Researcher: How does a minibinder grip a surface that mixes acidic side chains, aromatic rings and exposed loop backbone? The target is bacterial peptide deformylase.

Target sequence: MALLPILAAPHPVLKKKAREVRDDEFGPDLAKHFEDMAETMYAAPGVGLAAPQVNDPRQILVADPGFEGEDGDDNKGDQLVYMANPVIVSRSKETITWSEACLSVPDYSQDIRRAREIVVRFQDAEGTVFENTYTDFPAVVIQHEMDHLKGITLLERSSRFKRNRYMQRQKKKEMNAAKGKPRRR

Starting binder: QKGLTEKQKKRFQRRLLWYLMGGQMMKQFFEWMFKTSNDKMKKEIKEEVKKFKEKYNDPKFDELLKLFDKL

The predicted pose of the binder on its target:
């Protein structure tokens, strides 16, 4: 099990559209990569992670956004899910707006409108097709991670002004950190 | 009304540790969980947060209790 480096904005990979996982890529190597992504997510810690965030150009994500609900509600997303080639096949007209945060955009949050309920079709590491319904917080997390597969981060969903201010702030932080680094001997 | 199951309690405790560690979107997770809980569960959720406040003595748990009071 390996912790994967997480890319931060403005890394150009985060803006690229991810490619589909090919039929010949399913199997033990993909399963291991999902496990490495999940370990990376938990160590951060976070509730979701998309492959572009770890410099993988494929349409894959991991998420663990739920908890066990009241009696009979096993679908509140309390289990780790691995998704290859996810597609939203249905969206509710109802929306929910929450303040979202992202491992790849540190010290940043943005109020984003998402569908309150989604039905997602996806494959596991063996290529088996599943279709699940997600609502509320789990739905927001899955849609957030699926944005990464389209090359969309929270910054792309922000106003130009807010995004530019954030990027200027991060640039200053990088300059200040470089000034404070001890000299290598 | 039923309170938290043991499985829910363990998962909640794990999420409180993530919150202490600075995990992203943990406030949103707790807001969702609290809003969707019955009154007995809400009481038990607050009790667990108070236990963590005593154990770790971190102001993040006071902030979480304030969030719950607004809901």
């Amino acid at each position: 099990m390996a912790l994967l480096p997480i890319l931060a904005a403005p890394h150009p990979v985060l803006k690229k559209k991810a490619r589909e996982v090919r039929d010949d890529e399913f199997g033990p190597d993909l399963a291991k990569h999902f496990e490495d992504m999940a370990e990376t997510m938990y160590a951060a810690p976070g509730v979701g992670l998309a492959a572009p965030q770890v410099n993988d150009p494929r349409q894959i994500l991991v998420a663990d956004p739920g908890f066990e609900g009241e009696d009979g509600d096993d679908n509140k997303g309390d289990q780790l899910v691995y998704m290859a080639n996810p597609v939203i096949v249905s969206r509710s007209k109802e929306t929910i707006t929450w303040s979202e945060a992202c491992l790849s955009v540190p010290d940043y949050s943005q109020d984003i409108r998402r569908a309150r309920e989604i039905v997602v079709r996806f494959q596991d590491a063996e290529g088996t097709v599943f279709e699940n319904t997600y609502t509320d917080f789990p739905a927001v997390v899955i849609q957030h991670e699926m944005d990464h597969l389209k090359g969309i981060t929270l910054l792309e969903r922000s106003s130009r002004f807010k995004r530019n201010r954030y990027m200027q702030r991060q640039k200053k932080k990088e300059m200040n950190a470089a000034k404070g680094k001890p000299r290598r001997r | 009304q039923k309170g938290l199951t043991e499985k829910q309690k363990k998962r909640f405790q794990r999420r409180l540790l993530w919150y202490l560690m600075g995990g992203q979107m943990m406030k949103q997770f707790f807001e969702w969980m609290f809003k969707t809980s019955n009154d007995k569960m809400k009481k038990e959720i607050k009790e667990e947060v108070k236990k963590f406040k005593e154990k770790y003595n971190d102001p993040k748990f006071d902030e979480l209790l304030k969030l719950f009071d607004k809901l």

Modeller: The structures and outcomes all come from computation, not experiment. Every change is to the binder, and each design builds on the best so far, the working design.

Researcher: How do K2I and M21I look for binding?

Modeller: Very poor; predicted binding deteriorates sharply. Loop residue K2 has no lasting target contact, while M21 in helix 1 rests on target P45. Branched isoleucine may fit that proline badly, but there is no reliable bound structure to show it.

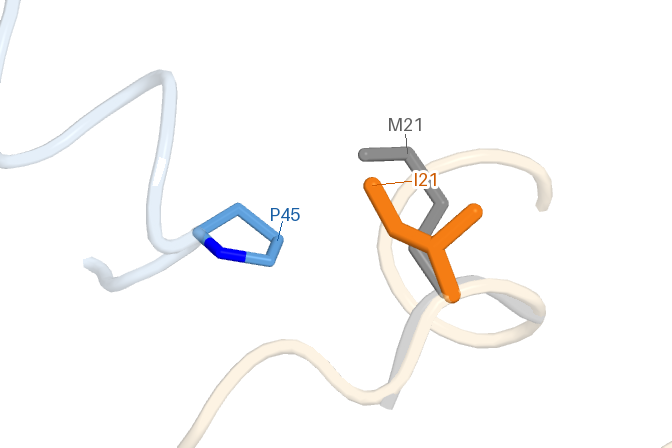
M21I overlaid on the earlier pose near target P45, with the old side chain gray, the new orange and target residues blue. Dashes in these pictures mark polar contacts in a single prediction; only those that persist from model to model count as bonds in the text.

Researcher: How does M26R with M41Q compare with the working design?

Modeller: It falls far short in predicted affinity, with no dependable placement. M26 in helix 2 grazes target V47, and M41 in helix 3 grazes target E70. A charge beside nonpolar valine may be costly.

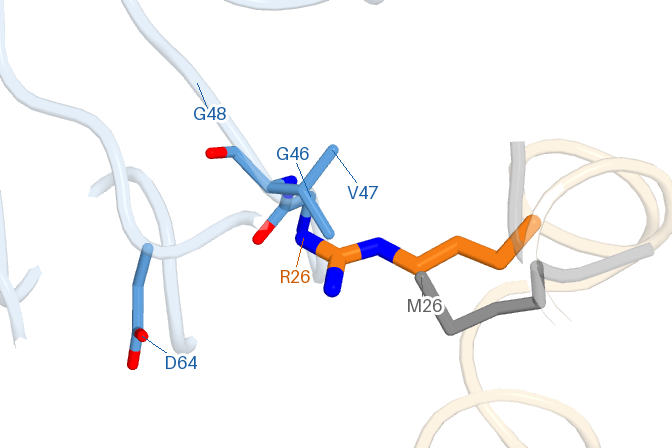
M26R overlaid on the earlier pose near target G46, V47, G48 and D64.

Researcher: Are K2H and W18V tolerated?

Modeller: No, much of the predicted affinity is lost, and the docking becomes uncertain. W18 in helix 1 lies against target Y42 and P45, a span valine probably cannot cover, although K2H could also contribute.

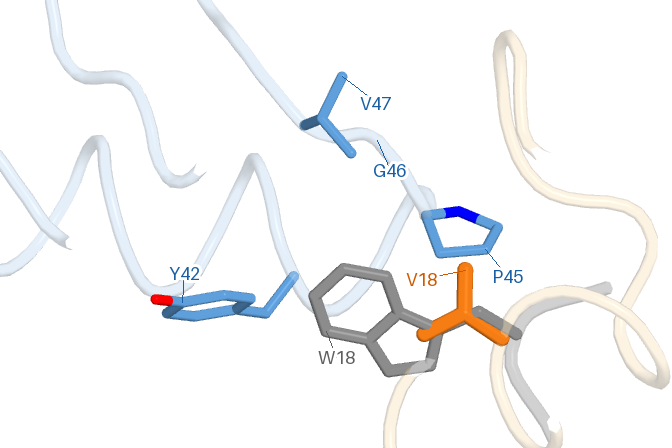
W18V near target Y42 and P45.

Researcher: How do K7R, Q28E and N38Q look?

Modeller: Modelled binding deteriorates badly, leaving no trustworthy complex. K7 in helix 1 pairs with target E68, and loop residue N38 brushes target E70. Q28 in helix 2 meets target W98 and F137 and hydrogen-bonds to the S99 backbone. Glutamate lacks glutamine's hydrogen-bond donor, one possible cause.

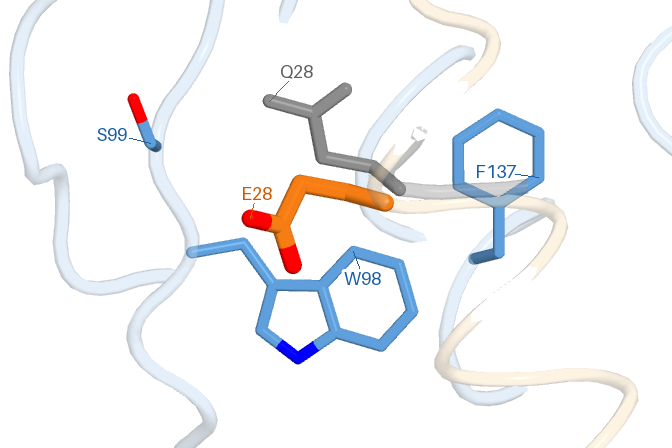
Q28E overlaid on the earlier pose near target W98, S99 and F137.

Researcher: How does the design with W32Y, T36K and I45M compare?

Modeller: It outperforms the start in predicted affinity and becomes the working design. In helix 2, Y32 keeps tryptophan's contacts with target F67, D136, F137 and P138, giving up G66, K76 and W98. Where T36 only skims target K76, the longer, positive K36 reaches target F67 and forms a salt bridge with D136. Position 45 in helix 3 has no steady contact either way. The charge pair may help, but no change is isolated.

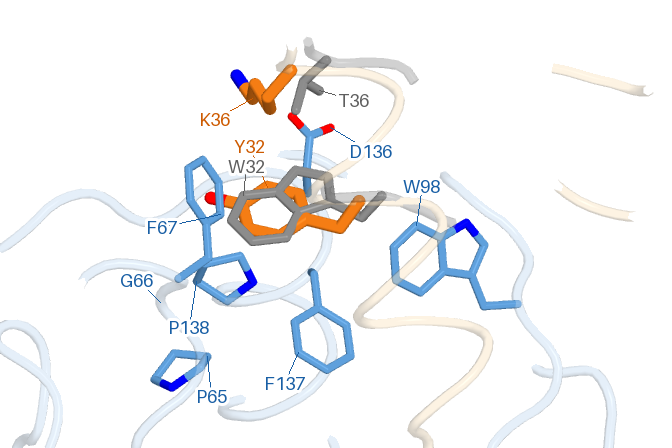
W32Y and T36K near target F67, D136, F137 and P138.

Researcher: Are R15A, Q24H and M25T tolerated?

Modeller: No, expected affinity drops steeply, with no clear binding mode. R15 in helix 1 hydrogen-bonds to the target's D64 backbone. In the following loop, Q24 bonds to the backbone of target P45 and C102, while M25 lies against target E100, A101 and F137. The shorter or stiffer replacements may not reach those partners.

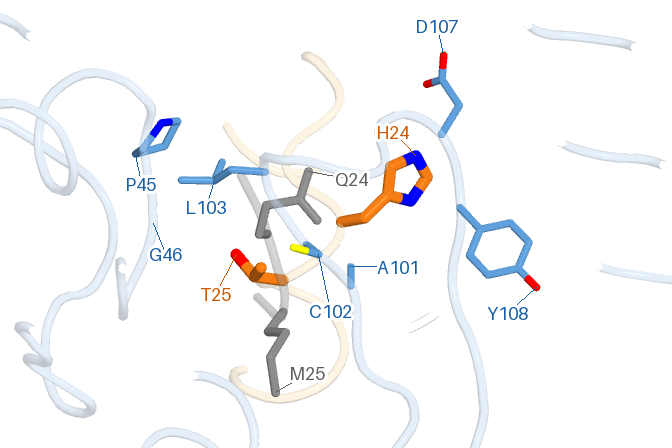
Q24H and M25T near target P45, A101, C102 and L103.

Researcher: How do G23Y and Q24N look?

Modeller: Very poor for predicted binding, and the placement is unreliable. Loop residue G23 sits at the edge of target P45, where tyrosine could crowd the turn. Asparagine may also be too short to follow Q24 toward target C102 and L103.

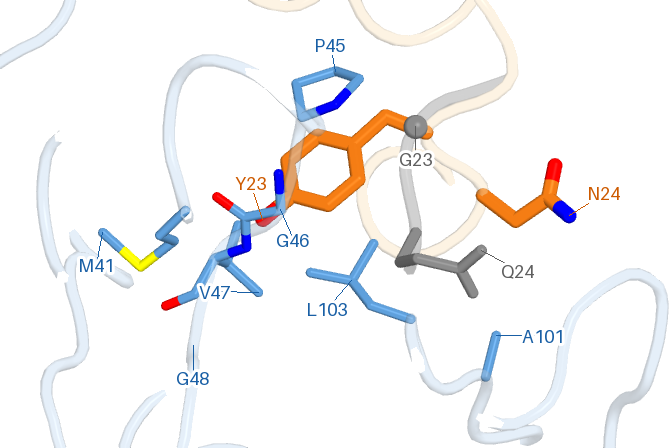
Q24N and G23Y overlaid on the earlier pose near target P45, A101 and L103.

Researcher: Where do Q28N, F29Y and K36N stand against the working design?

Modeller: Far below it in computed affinity. N28 keeps glutamine's contacts. F29 in helix 2 touches target F67 and F137, but Y29 keeps only F137. N36 loses both of lysine's partners, and binder Q8 loses its hydrogen bond to target E68. That suggests positions 29 and 36 more than 28.

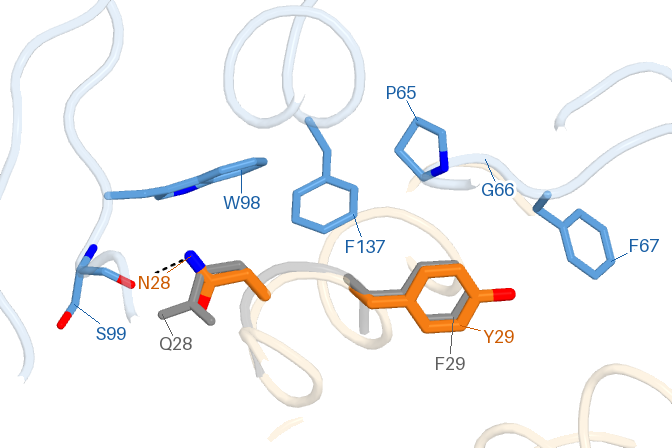
F29Y and Q28N near target F67, W98, S99 and F137.

Researcher: Are R11H, F29Y and Y32F tolerated?

Modeller: No, predicted affinity falls. R11 in helix 1 forms a salt bridge with target D64 and bonds to the backbone of D64, G66 and N75; H11 merely touches target F67. Y29 trades target F67 for P65, F32 leaves F67, and binder K36 loses its partners. Losing arginine's network is a plausible cause.

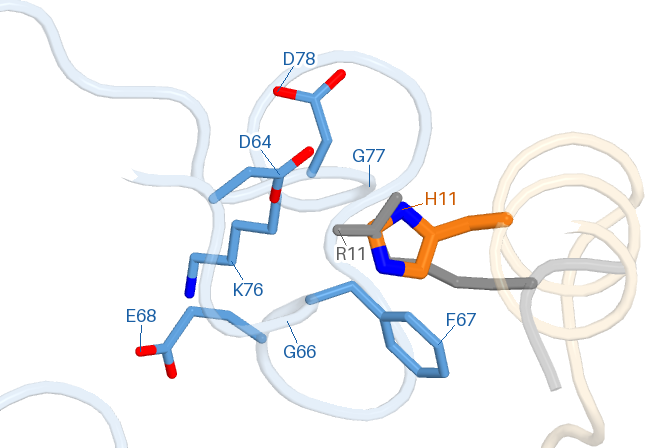
R11H near target D64, G66 and F67.

Researcher: How do T5R, M25N and M33F look?

Modeller: Predicted binding deteriorates severely, without a credible docked structure. Loop residue T5 grazes target E68, and M33 in helix 2 leans on target F67. Short, polar asparagine probably replaces M25 poorly against target A101 and F137, though a rigid ring at 33 could also interfere.

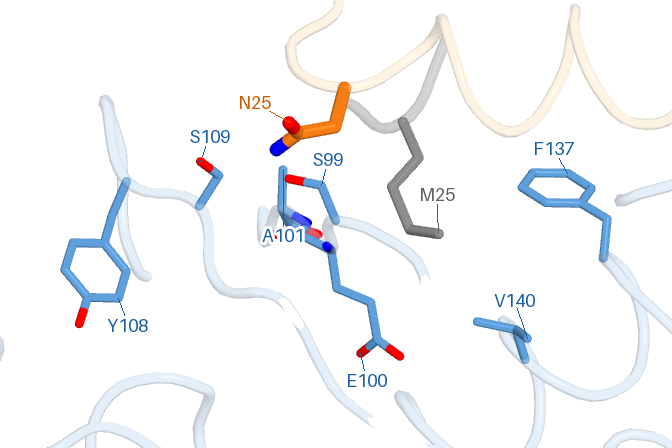
M25N overlaid on the earlier pose near target E100, A101 and F137.

Researcher: How does R14E with F29L compare?

Modeller: It falls short of the working design in modelled affinity. In helix 1, E14 loses arginine's hydrogen bond to target N75. L29 keeps target F137 but not F67, and binder K36 loses its salt bridge. Either added negative charge near an acidic surface or the missing ring could matter.

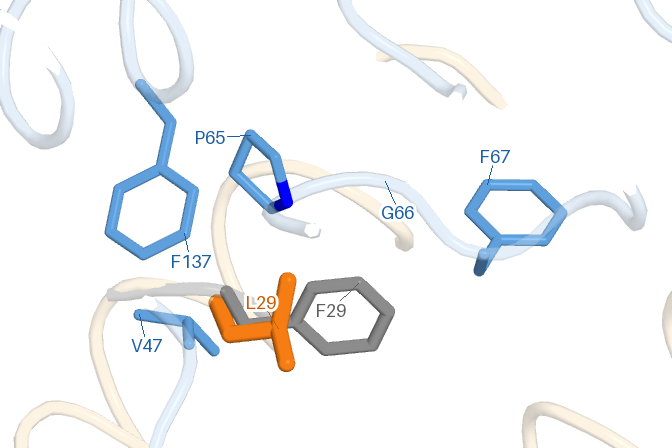
F29L near target V47, F67 and F137.

Researcher: Are Q24W, Q28L and M33I tolerated?

Modeller: No, predicted affinity falls heavily, and no convincing complex emerges. Tryptophan may be too bulky for Q24's place beside target A101, C102 and L103. Leucine cannot reproduce Q28's hydrogen bond to target S99, and isoleucine may fit target F67 less well than flexible M33.

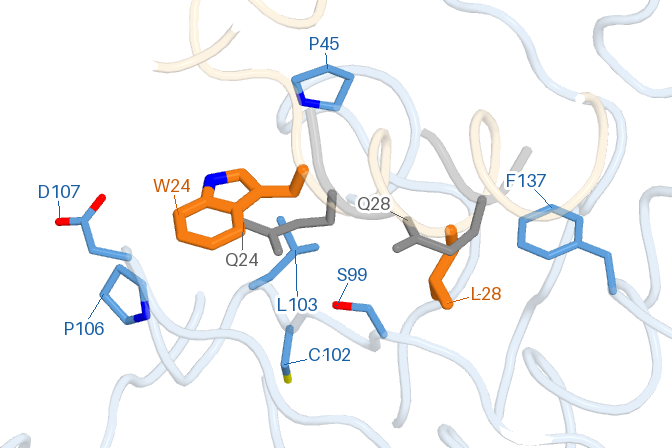
Q24W and Q28L near target P45, S99, C102, L103 and F137.

Researcher: How do Q13E and F30L look?

Modeller: Promising: predicted binding improves, so both join the working design. Neither position, in helices 1 and 2 respectively, has steady target contact before or after. Elsewhere, binder M26 settles against target G46 and V47, and R15 swaps its backbone bond to target D64 for a salt bridge, while Q8 and R11 lose contacts with target E68 and F67 respectively. The benefit seems indirect; the contacts do not establish its cause.

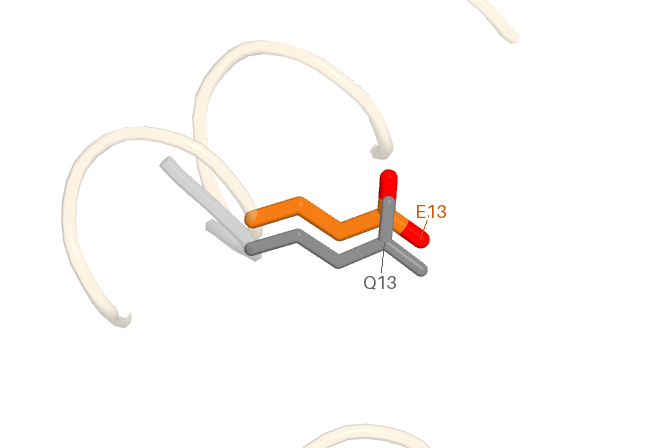
Q13E, with no target residue close enough to be drawn.

Researcher: How does R11K with K36A compare?

Modeller: It falls far short in expected affinity, with its placement in doubt. In the working design, R11 pairs with target D64 and D78 and bonds to the D64 and G66 backbone. Lysine keeps the charge but lacks arginine's broad array of donors. K36 now lies against target F67 and G69, which alanine probably cannot cover.

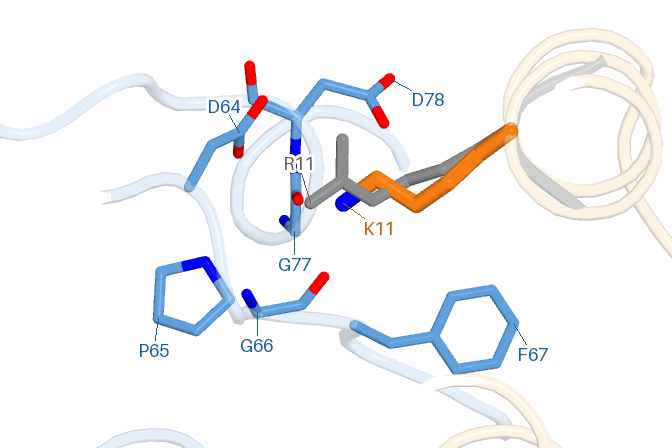
R11K overlaid on the earlier pose near target D64, G66 and D78.

Researcher: Are T5N, M41L and M45F tolerated?

Modeller: No, computed affinity drops sharply, and the bound arrangement is unclear. T5 has no lasting contact, but M41 now rests on target F67, G69 and E70, and M45 on F67. Both methionine replacements remain nonpolar, so shape and flexibility may matter here.

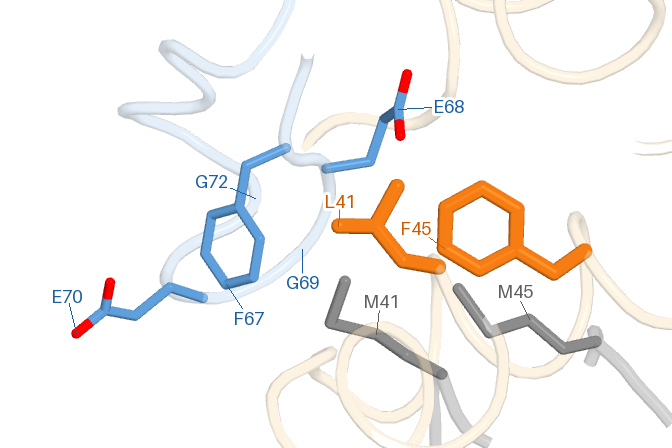
M41L and M45F near target F67, G69 and E70.

Researcher: How do K7L and R15E look?

Modeller: Very poor for predicted binding. K7 now only brushes target D78, whereas L7 touches target D74. E15 loses arginine's salt bridge to target D64 and may be repelled. Binder K2 and T5 gain hydrogen bonds, but K36 and N38 lose theirs to target E70, and M41 leaves target F67.

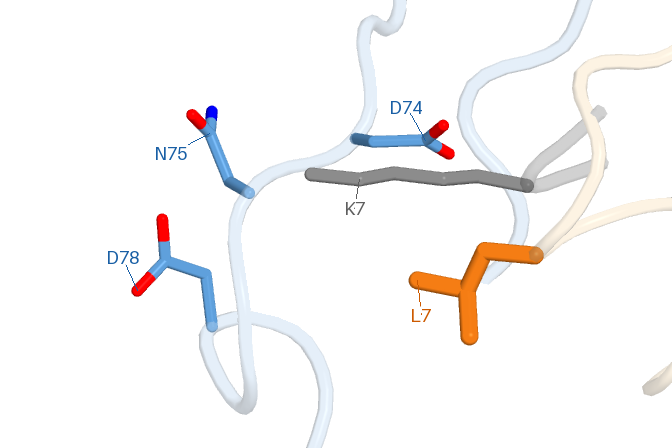
K7L near target D74, N75 and D78.

Researcher: How does F29Y with M41Q compare?

Modeller: It falls far short in modelled affinity. Y29 keeps phenylalanine's contacts with target V47, P65, G66 and F137, adding F67 and a hydrogen bond to the G66 backbone. But Q41 loses methionine's contacts, the binder shifts, and R11 loses its bonds to target D64. Those losses seem to outweigh the local gain.

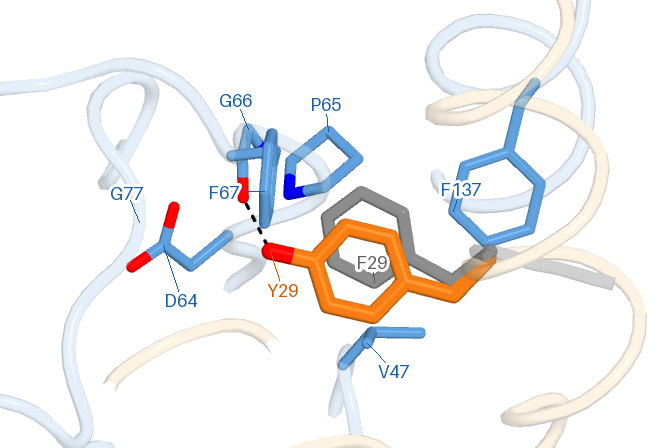
F29Y near target V47, P65, G66, F67 and F137.

Researcher: Which design is best overall?

Modeller: The one carrying Q13E, F30L, W32Y, T36K and I45M. It is predicted to bind far better than the start, with a confidently modelled interface.

Final binder: QKGLTEKQKKRFERRLLWYLMGGQMMKQFLEYMFKKSNDKMKKEMKEEVKKFKEKYNDPKFDELLKLFDKL

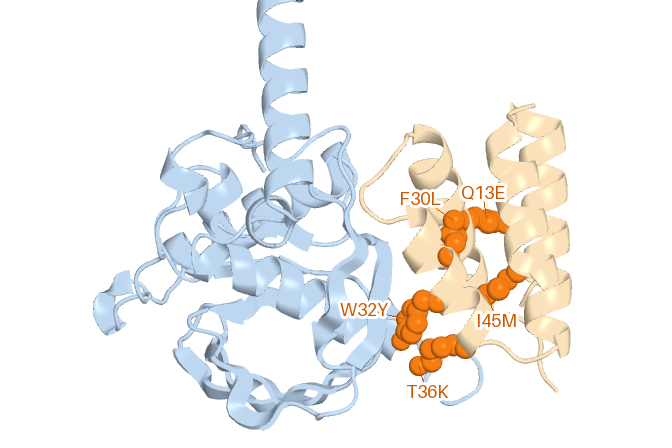
The whole final complex, with the target pale blue, the binder pale orange and side chains that differ from the start as orange spheres.

Researcher: What does this target want from a binder?

Modeller: The changes come in groups, so individual preferences are inferences. The predictions favor binder arginines at 11 and 15 facing target D64, and roomy nonpolar W18 and M21 over target P45. They favor glutamines at 24 and 28 bonding to target backbone, and M25, F29 and Y32 around target F137. Nonpolar M26 suits target V47, while flexible M33, K36, M41 and M45 surround target F67.

They disfavor designs that shorten these side chains, crowd the loop at 23 and 24, put acid at 15 or 28, or replace F29, even with tyrosine. Keeping a residue's charge or nonpolar character does not appear to be enough without the matching shape.